# Design review of a nanobody against dihydrofolate reductase

The target is dihydrofolate reductase from Rhodospirillales, the enzyme that reduces dihydrofolate to tetrahydrofolate. The site consists mainly of strands and loops near its C-terminus, where a nonpolar patch is bordered by charged side chains. The binder is a nanobody (VHH). All structures and binding effects described here come from computation, and none has been measured.

Target sequence: MLISLIVAAAANDVIGRDGQLPWHLPGDLRRFKQLTLGKPILMGRKTWESLPRRPLPGRDNLVISRGGMLGEHDGARWFTGLGAAVAWAQGSGAAELCVIGGAALFRETLPIADRLHLTRVESAVEGDTFMPPVGPDWAEVWSSAPLEENGLFYRYIDFEKAGG

Starting nanobody: QVKLEESGGGLVQAGGSLRLSCAASGRTFGINVMGWFRQTPGKERELVAAISWSGGRTHYADSVKGRFTISRDNAKSTVYLQMNSLKPEDTAVYYCAAYDGEVQTDYWGPGTQVTVSS

Co-folded model of the target and the binder:
Amino acid sequence: MLISLIVAAAANDVIGRDGQLPWHLPGDLRRFKQLTLGKPILMGRKTWESLPRRPLPGRDNLVISRGGMLGEHDGARWFTGLGAAVAWAQGSGAAELCVIGGAALFRETLPIADRLHLTRVESAVEGDTFMPPVGPDWAEVWSSAPLEENGLFYRYIDFEKAGG
Amino acid sequence: QVKLEESGGGLVQAGGSLRLSCAASGRTFGINVMGWFRQTPGKERELVAAISWSGGRTHYADSVKGRFTISRDNAKSTVYLQMNSLKPEDTAVYYCAAYDGEVQTDYWGPGTQVTVSS
């Protein structure tokens, strides 16, 4: 099973402010849907609470929460830790697990991930939540031409684990 | 199909200037951003500058701010990169790129070499 991280980050690595994205990029939402539809998505509780609708349709929604009720509820499957969530996705026969945030989960999954789908917002923005450092083991394998929406330039960059 | 073609590269002394052109031909009505990337051997492509088609908004990499200017001529479907105060580290192949938002497809030119001698 492949593990992919899917994240939008500003030039200063901001990924959130006050529990929300600090931008509105409809084109990025379409790409997110294209990358994740029909695949399990894994997130922390704060990311779950930030979703515009819960659960996101057409995808198994997997949520990590240390203090919550386990199992199926609220249209999602709940786990206390990463190991159990990954095991469930593997046992379901998924070819790919998509990690969608937040920062703590990205930090925990970067060592075991195979792919990173980054949306680079080409400006520094104010925020309180940051993408963890992506180490030298990651190689850019594709980059899109630049896009612009709502006064922000952005582009897509795909990375794979180098040397692997 | 969109075809992009760069011109204006070459050899220049440090502190000098060059102007790159990127002509777009074919079905260009869906293009809403054009930009310039550069790449040195063994390194990743770097976005240098971008310009929105409809609003005239521009973006520059920090390494080129104040030295490079992107502009457009919509009647000619052409984007320009004016490069001033060139440094040896600006030596790269420069690529023009465009995104077509209607079909969600990007297009790239073949590239033009810029070499800045010390």
């Amino acid at each position: 099973m492949l593990i992919s991280l899917i994240v939008a980050a500003a030039a200063n690595d901001v990924i959130g402010r006050d529990g929300q994205l600090p931008w509105h990029l409809p084109g990025d939402l379409r790409r997110f849907k294209q990358l994740t539809l029909g695949k399990p998505i894994l997130m922390g509780r704060k990311t779950w609470e930030s979703l515009p609708r819960r659960p996101l349709p057409g995808r198994d929604n997997l949520v990590i929460s240390r203090g919550g009720m386990l199992g199926e509820h609220d249209g999602a499957r709940w786990f206390t830790g990463l190991g159990a969530a990954v095991a469930w996705a593997q046992g379901s026969g998924a070819a790919e697990l998509c990690v969608i945030g937040g920062a703590a989960l990205f930090r925990e999954t970067l060592p075991i991930a195979d792919r990173l789908h980054l949306t680079r917002v080409e400006s520094a923005v104010e925020g309180d939540t940051f993408m963890p450092p992506v180490g030298p083991d990651w190689a850019e394998v594709w980059s899109s031409a630049p896009l612009e929406e709502n006064g922000l330039f952005y582009r897509y960059i795909d990375f794979e684990k180098a040397g692997g | 199909q969109v075809k992009l073609e760069e011109s204006g590269g070459g050899l220049v002394q440090a502190g000098g200037s060059l102007r790159l052109s990127c002509a777009a031909s074919g079905r260009t009505f869906g293009i809403n951003v054009m930009g310039w990337f550069r790449q040195t051997p063994g390194k990743e492509r770097e976005l240098v500058a971008a310009i929105s088609w409809s609003g005239g908004r521009t973006h520059y990499a920090d390494s080129v701010k104040g030295r490079f200017t992107i502009s457009r001529d919509n009647a000619k479907s052409t984007v320009y990169l004016q490069m001033n105060s060139l440094k040896p580290e600006d030596t790269a192949v420069y690529y023009c790129a465009a995104y077509d938002g209607e079909v969600q497809t990007d297009y790239w030119g073949p590239g033009t070499q810029v070499t800045v001698s010390s």

Numbering is sequential along each chain and follows no antibody scheme.

In the starting model, binder Val33 in CDR1 and Ala50 in CDR2 cover target Pro146 and Phe153. Binder Arg57 and His59 also meet that phenylalanine, while reaching target Glu148 and Glu122, respectively. CDR3 lies along target Ala145 and Leu147, and the binder's framework adds Phe37, Glu44 and Leu47. Each round is compared with its parent, the best design up to that point.

## Round 1: Y99L

With Y99L in CDR3, the nanobody is predicted to bind more weakly, and the parent stays. Binder Tyr99 rests against target Leu147. Leucine keeps that contact and adds target Ala145, but binder Ala97 and Asp106 lose their packing against that alanine, with Asp106 picking up target Ser144. The rearrangement, or the loss of the broad aromatic ring, may cost more than the new contacts return.

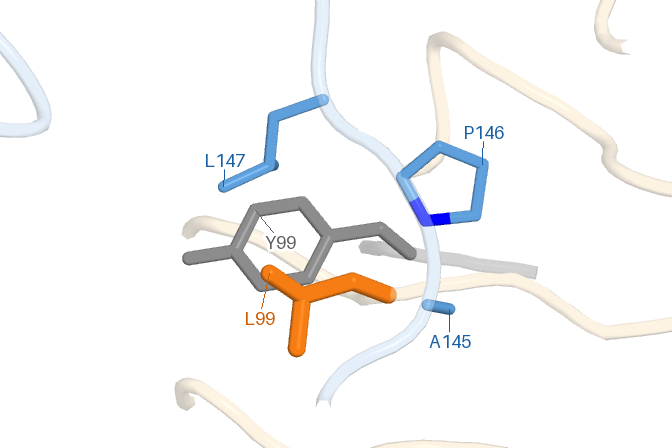
The Y99L substitution, with the old side chain in gray, the new one in orange, and target Ala145, Pro146 and Leu147 in blue. Throughout, dashed lines are the polar contacts of just the one model drawn; only those that persist from model to model count as bonds in the text.

## Round 2: A98K

A98K in CDR3 is computed to be strongly unfavorable and is dropped. Binder Ala98 only grazes target Ala145, and the lysine variant cannot be placed reliably on the target. With so little direct contact to lose, a plausible cause is that a long, charged side chain disturbs the base of CDR3.

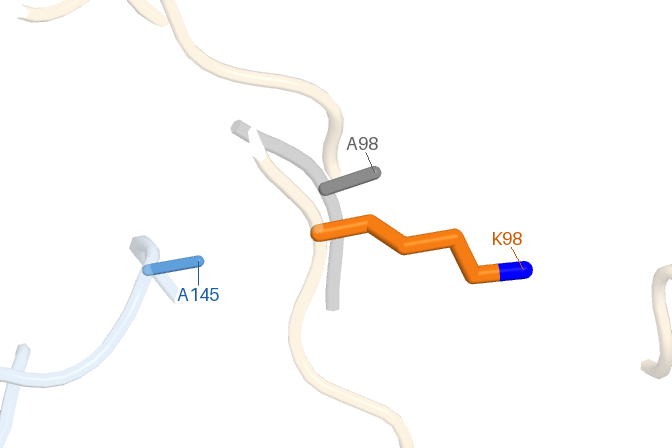
A98K beside target Ala145.

## Round 3: H59K

By the model, H59K in CDR2 makes the nanobody far less likely to bind, so histidine stays. Binder His59 lies against target Glu122 and Phe153. Lysine might seem a natural partner for the glutamate, yet no dependable binding geometry emerges. The flat imidazole ring may suit the neighboring phenylalanine in a way that a flexible, charged chain cannot.

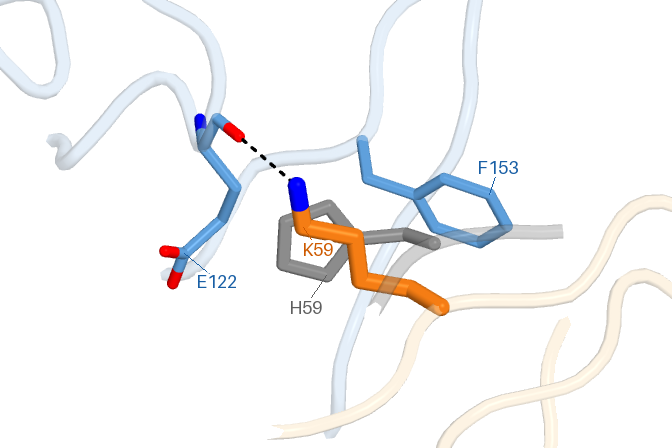
H59K with target Glu122 and Phe153.

## Round 4: A50L/R57N/Y99W

A50L/R57N/Y99W is expected to hurt binding severely and is set aside. In the parent, Ala50 sits against target Pro146 and Phe153, Arg57 forms a salt bridge with target Glu148, and Tyr99 meets target Leu147. Leucine and tryptophan add bulk, while asparagine removes the charge needed for the salt bridge. The variant's position on the target is uncertain, and no single substitution can be blamed.

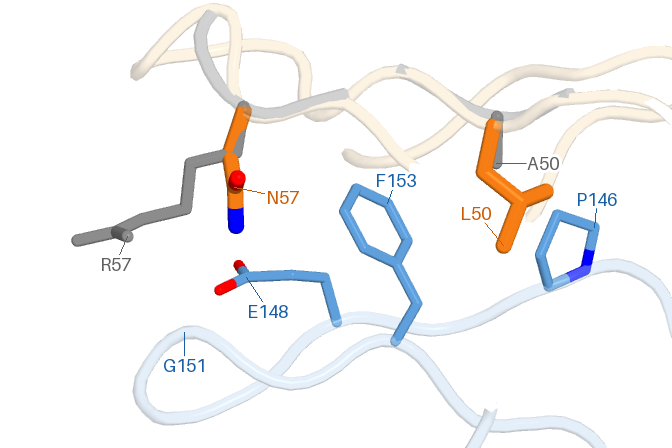
R57N and A50L laid onto the parent's pose, near target Pro146, Glu148, Gly151 and Phe153.

## Round 5: R57I/A97E/Y99S

Together, R57I/A97E/Y99S are predicted to destabilize the complex greatly, and none is kept. Isoleucine cannot replace the ionic pairing of binder Arg57 with target Glu148. Glutamate brings a charge to where binder Ala97 meets target Ala145, and serine offers target Leu147 little nonpolar surface. Any of these could matter, but there is no trustworthy model of the new contacts.

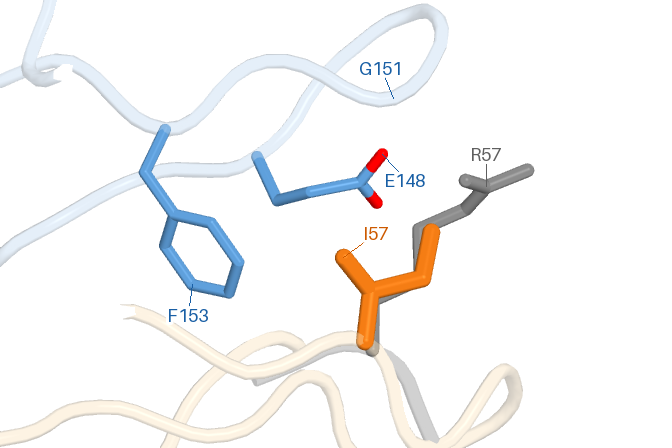
R57I with target Glu148, Gly151 and Phe153.

## Round 6: G35E

The G35E variant is predicted to bind much more weakly and is discarded. Binder Gly35, at the end of CDR1, lies just within reach of target Pro146. With glutamate there, the nanobody finds no well-defined placement. Glycine probably leaves room for the proline to approach, whereas glutamate would push both bulk and charge toward a nonpolar surface.

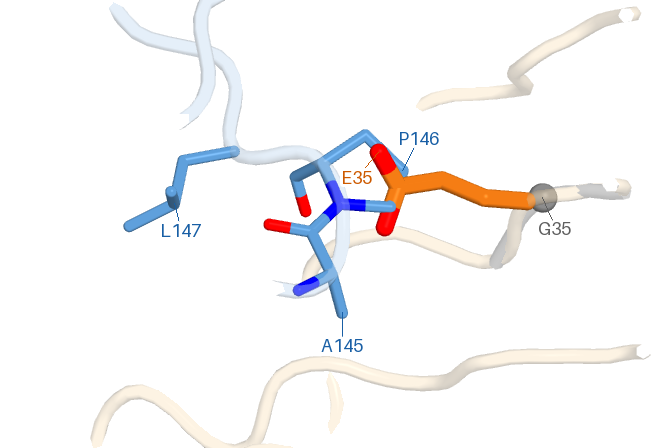
G35E superimposed on the parent's pose, facing target Ala145, Pro146 and Leu147.

## Round 7: A50T/I51A/H59V

The CDR2 combination A50T/I51A/H59V is computed to be highly unfavorable, leaving the parent in place. All three original residues border target Phe153, though binder Ile51 does so only marginally. Threonine may crowd target Pro146, alanine may weaken the nanobody's own core, and valine lacks the ring that binder His59 presents to target Glu122 and Phe153. These remain possibilities, since the substitutions come together and the modelled complex is unreliable.

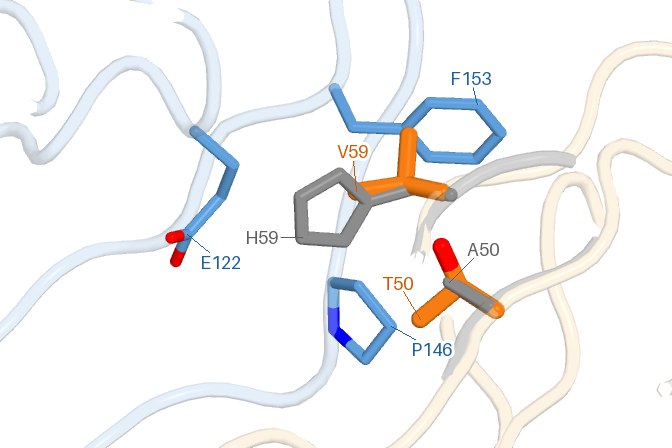
A50T and H59V overlaid on the parent's pose, with target Glu122, Pro146 and Phe153.

## Round 8: V33W

V33W is expected to hurt binding badly, so valine is retained. Binder Val33 nestles among target Pro146, Leu147, Glu148 and Phe153, at the center of the site. The tryptophan variant has no convincing bound arrangement. A compact hydrophobic side chain appears to fill this space already, and an indole would probably hold the two surfaces apart.

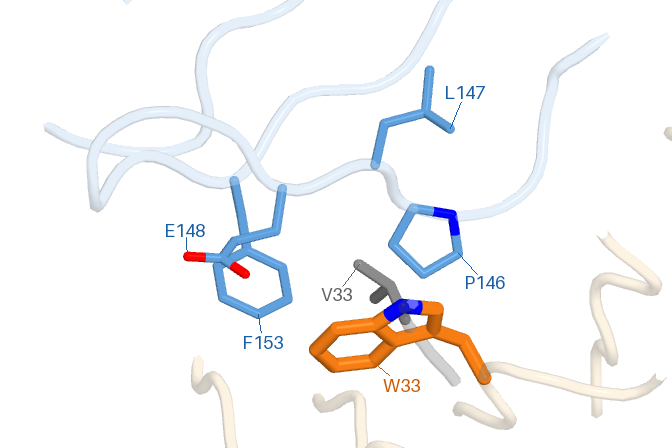
V33W among target Pro146, Leu147, Glu148 and Phe153.

## Round 9: G35L/A50V/T58F

With G35L/A50V/T58F, the nanobody is much less likely to bind, by the model, and the parent stands. Binder Gly35 and Ala50 both face target Pro146, while binder Thr58 only brushes target Phe153. Each substitution adds hydrophobic bulk, and the variant's placement is unresolved. Crowding around the proline would fit the earlier results at positions 35 and 50, although this round isolates neither.

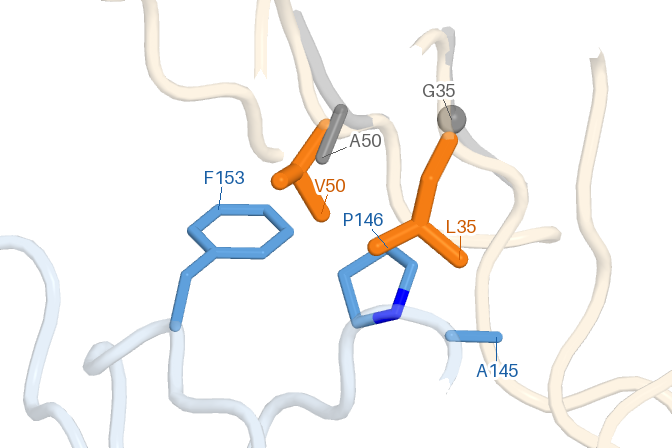
A50V and G35L laid onto the parent's pose, beside target Ala145, Pro146 and Phe153.

## Round 10: V103R

The V103R variant is predicted to bind more tightly and becomes the parent. Neither valine nor arginine at this CDR3 position makes a persistent contact with the target, so the contacts do not explain the gain. An effect on loop conformation or overall charge is conceivable.

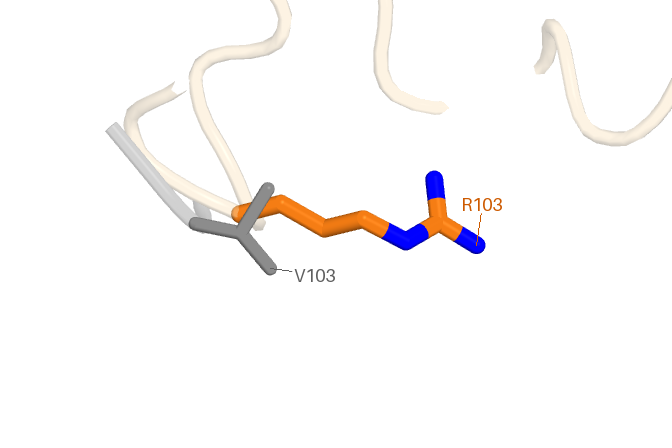
V103R, with no target residue close enough to be drawn.

## Round 11: A98L

A98L is computed to be unfavorable, and the parent keeps V103R alone. Like alanine, leucine at binder position 98 makes only glancing contact with target Ala145. The interface offers no clear reason for the loss, which may arise from how the base of CDR3 accommodates the side chain in this parent.

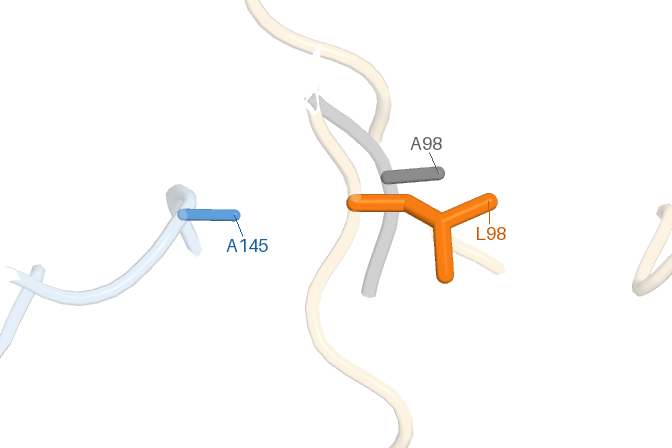
A98L next to target Ala145.

## Round 12: D106S

D106S in CDR3 is predicted to stabilize the complex and is carried forward with V103R. Binder Asp106 lies against target Ala145 and hydrogen-bonds to its backbone. Serine preserves both interactions and adds contact with target Ser144. Elsewhere, binder Phe37 loses its contact with target Ala145, as does binder Leu47 with target Arg155. A small, neutral hydroxyl may satisfy the backbone without the cost of stripping water from a carboxylate.

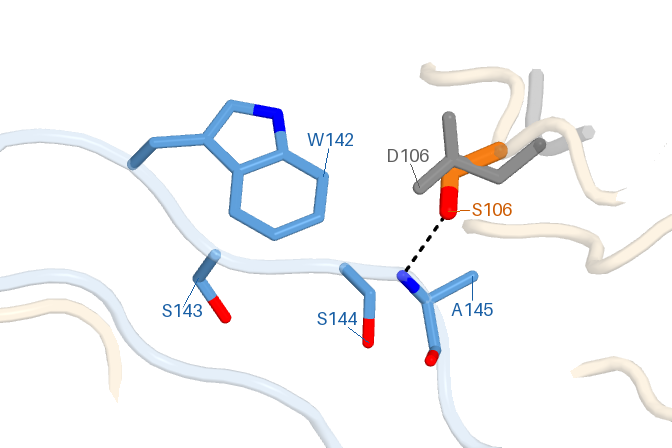
D106S alongside target Trp142, Ser143, Ser144 and Ala145.

## Round 13: R57I/Y99A/Q104E

Weaker binding is predicted for R57I/Y99A/Q104E, which is not adopted. Binder Ile57 still touches target Phe153, but gives up arginine's salt bridge to target Glu148 and its contact with Gly151. Binder Ala99 keeps target Leu147 and gains Ala145. Binder Gln104 skims the target's helical residues Arg30 and Gln34, yet glutamate makes no lasting contact, even with that arginine. The lost salt bridge is a reasonable suspect, though its share cannot be separated from the others.

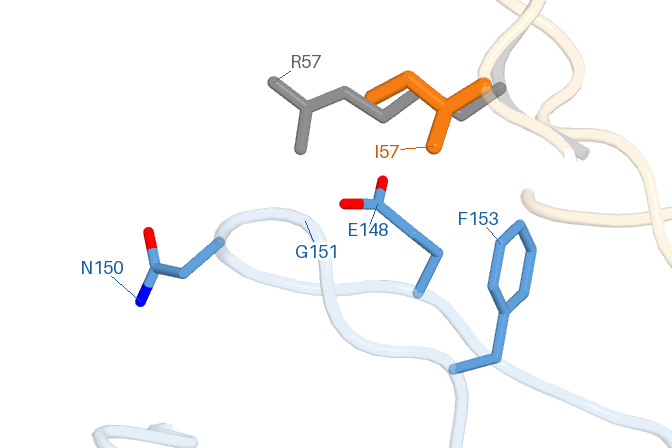
R57I near target Glu148, Asn150, Gly151 and Phe153.

## Round 14: F29S/T58V/A98L

F29S/T58V/A98L is expected to help binding, and all three substitutions join the parent. Their own contacts hardly change: binder position 29 has no consistent target partner, while positions 58 and 98 stay at the fringes of target Phe153 and Ala145, respectively.

The new contacts appear at target Glu148, whose backbone now hydrogen-bonds with binder Asn32 as binder Ser52 settles against the same residue. This suggests an indirect adjustment of CDR1 and CDR2. A98L alone is unfavorable in round 11, so either its effect depends on its surroundings or the other two substitutions outweigh it.

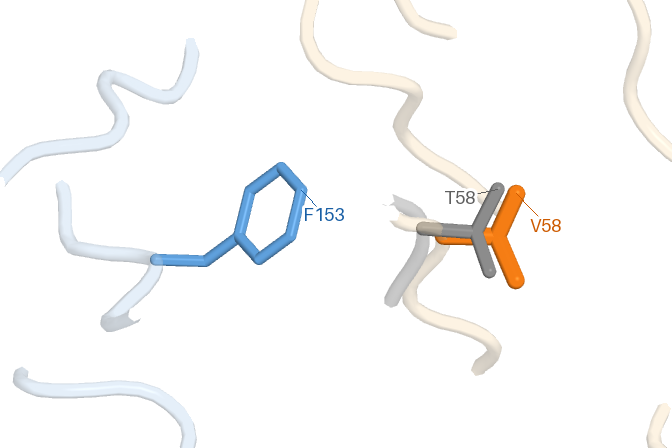
T58V beside target Phe153.

## Round 15: V33R/R57S/V58T

V33R/R57S/V58T is predicted to destabilize the complex severely and is rejected. Arginine puts a long, charged chain where binder Val33 fits the central nonpolar patch, serine removes binder Arg57's salt bridge to target Glu148, and position 58 reverts to threonine. No credible bound geometry results. The first two changes echo earlier losses at those positions, but their individual effects are unknown.

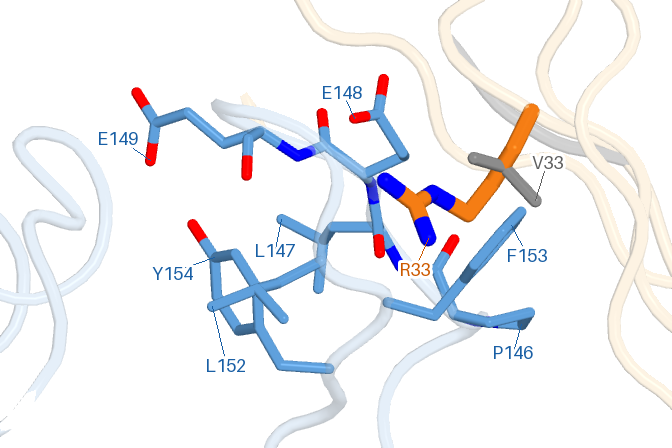
V33R superimposed on the parent's pose, with nearby target residues including Pro146, Leu147, Glu148 and Phe153.

## Round 16: A97G

A97G leaves the nanobody less likely to bind, by the model, and alanine stays. The methyl group of binder Ala97 rests on target Ala145, which glycine scarcely reaches. Losing this small hydrophobic contact probably accounts for the result, perhaps along with added flexibility at the start of CDR3.

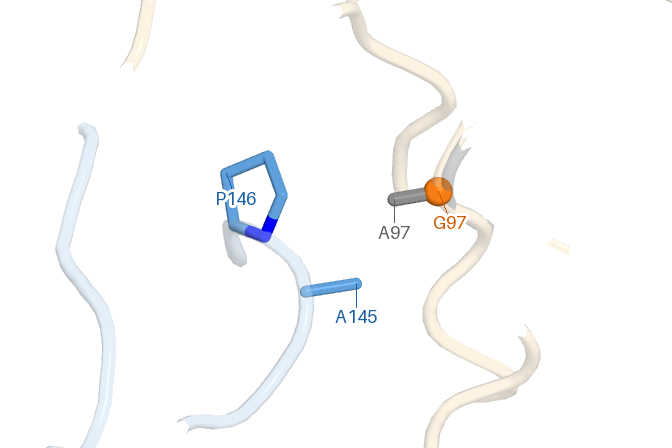
A97G with target Ala145 and Pro146.

## The resulting design: F29S/T58V/A98L/V103R/D106S

The best design overall is the one from round 14, which also carries the substitutions from rounds 10 and 12. It is predicted to bind far more tightly than the starting nanobody, and its interface is modelled with confidence.

Final nanobody: QVKLEESGGGLVQAGGSLRLSCAASGRTSGINVMGWFRQTPGKERELVAAISWSGGRVHYADSVKGRFTISRDNAKSTVYLQMNSLKPEDTAVYYCALYDGERQTSYWGPGTQVTVSS

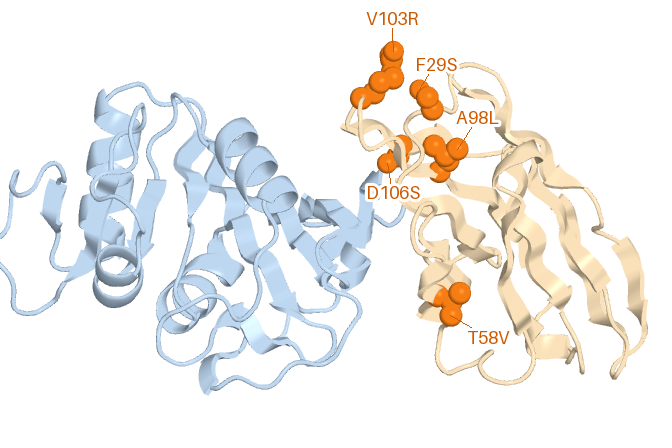
The whole final complex, with the target in pale blue, the binder in pale orange and the side chains that differ from the start as orange spheres.

## What this target wants from a binder

The predictions favor compact side chains over the target's nonpolar stretch from Ala145 to Leu147 and its neighbor Phe153. On the binder, that means valine at 33, glycine at 35, and alanine at 50 and 97. Around this center they favor Tyr99 against target Leu147, the His59 ring against target Glu122 and Phe153, and Arg57 paired with target Glu148. The evidence for positions 50 and 57 comes only from combined substitutions.

At the edges, the models favor neutral polar groups that hydrogen-bond to the target's backbone: binder Ser106 to target Ala145, and binder Asn32 to target Glu148. Binder Phe37, Leu47 and Trp108 supply framework packing in the final model, and binder Glu44 remains near the like-charged target Glu140, but none of these framework positions is tested. Binder Arg103 and the Ser29, Val58 and Leu98 group are favored despite little or no direct contact.

The predictions argue against large or charged residues at binder position 33, glutamate at 35, lysine at 59 or 98, leucine at 99 and glycine at 97. They also disfavor every tested combination that enlarges Ala50 or replaces Arg57.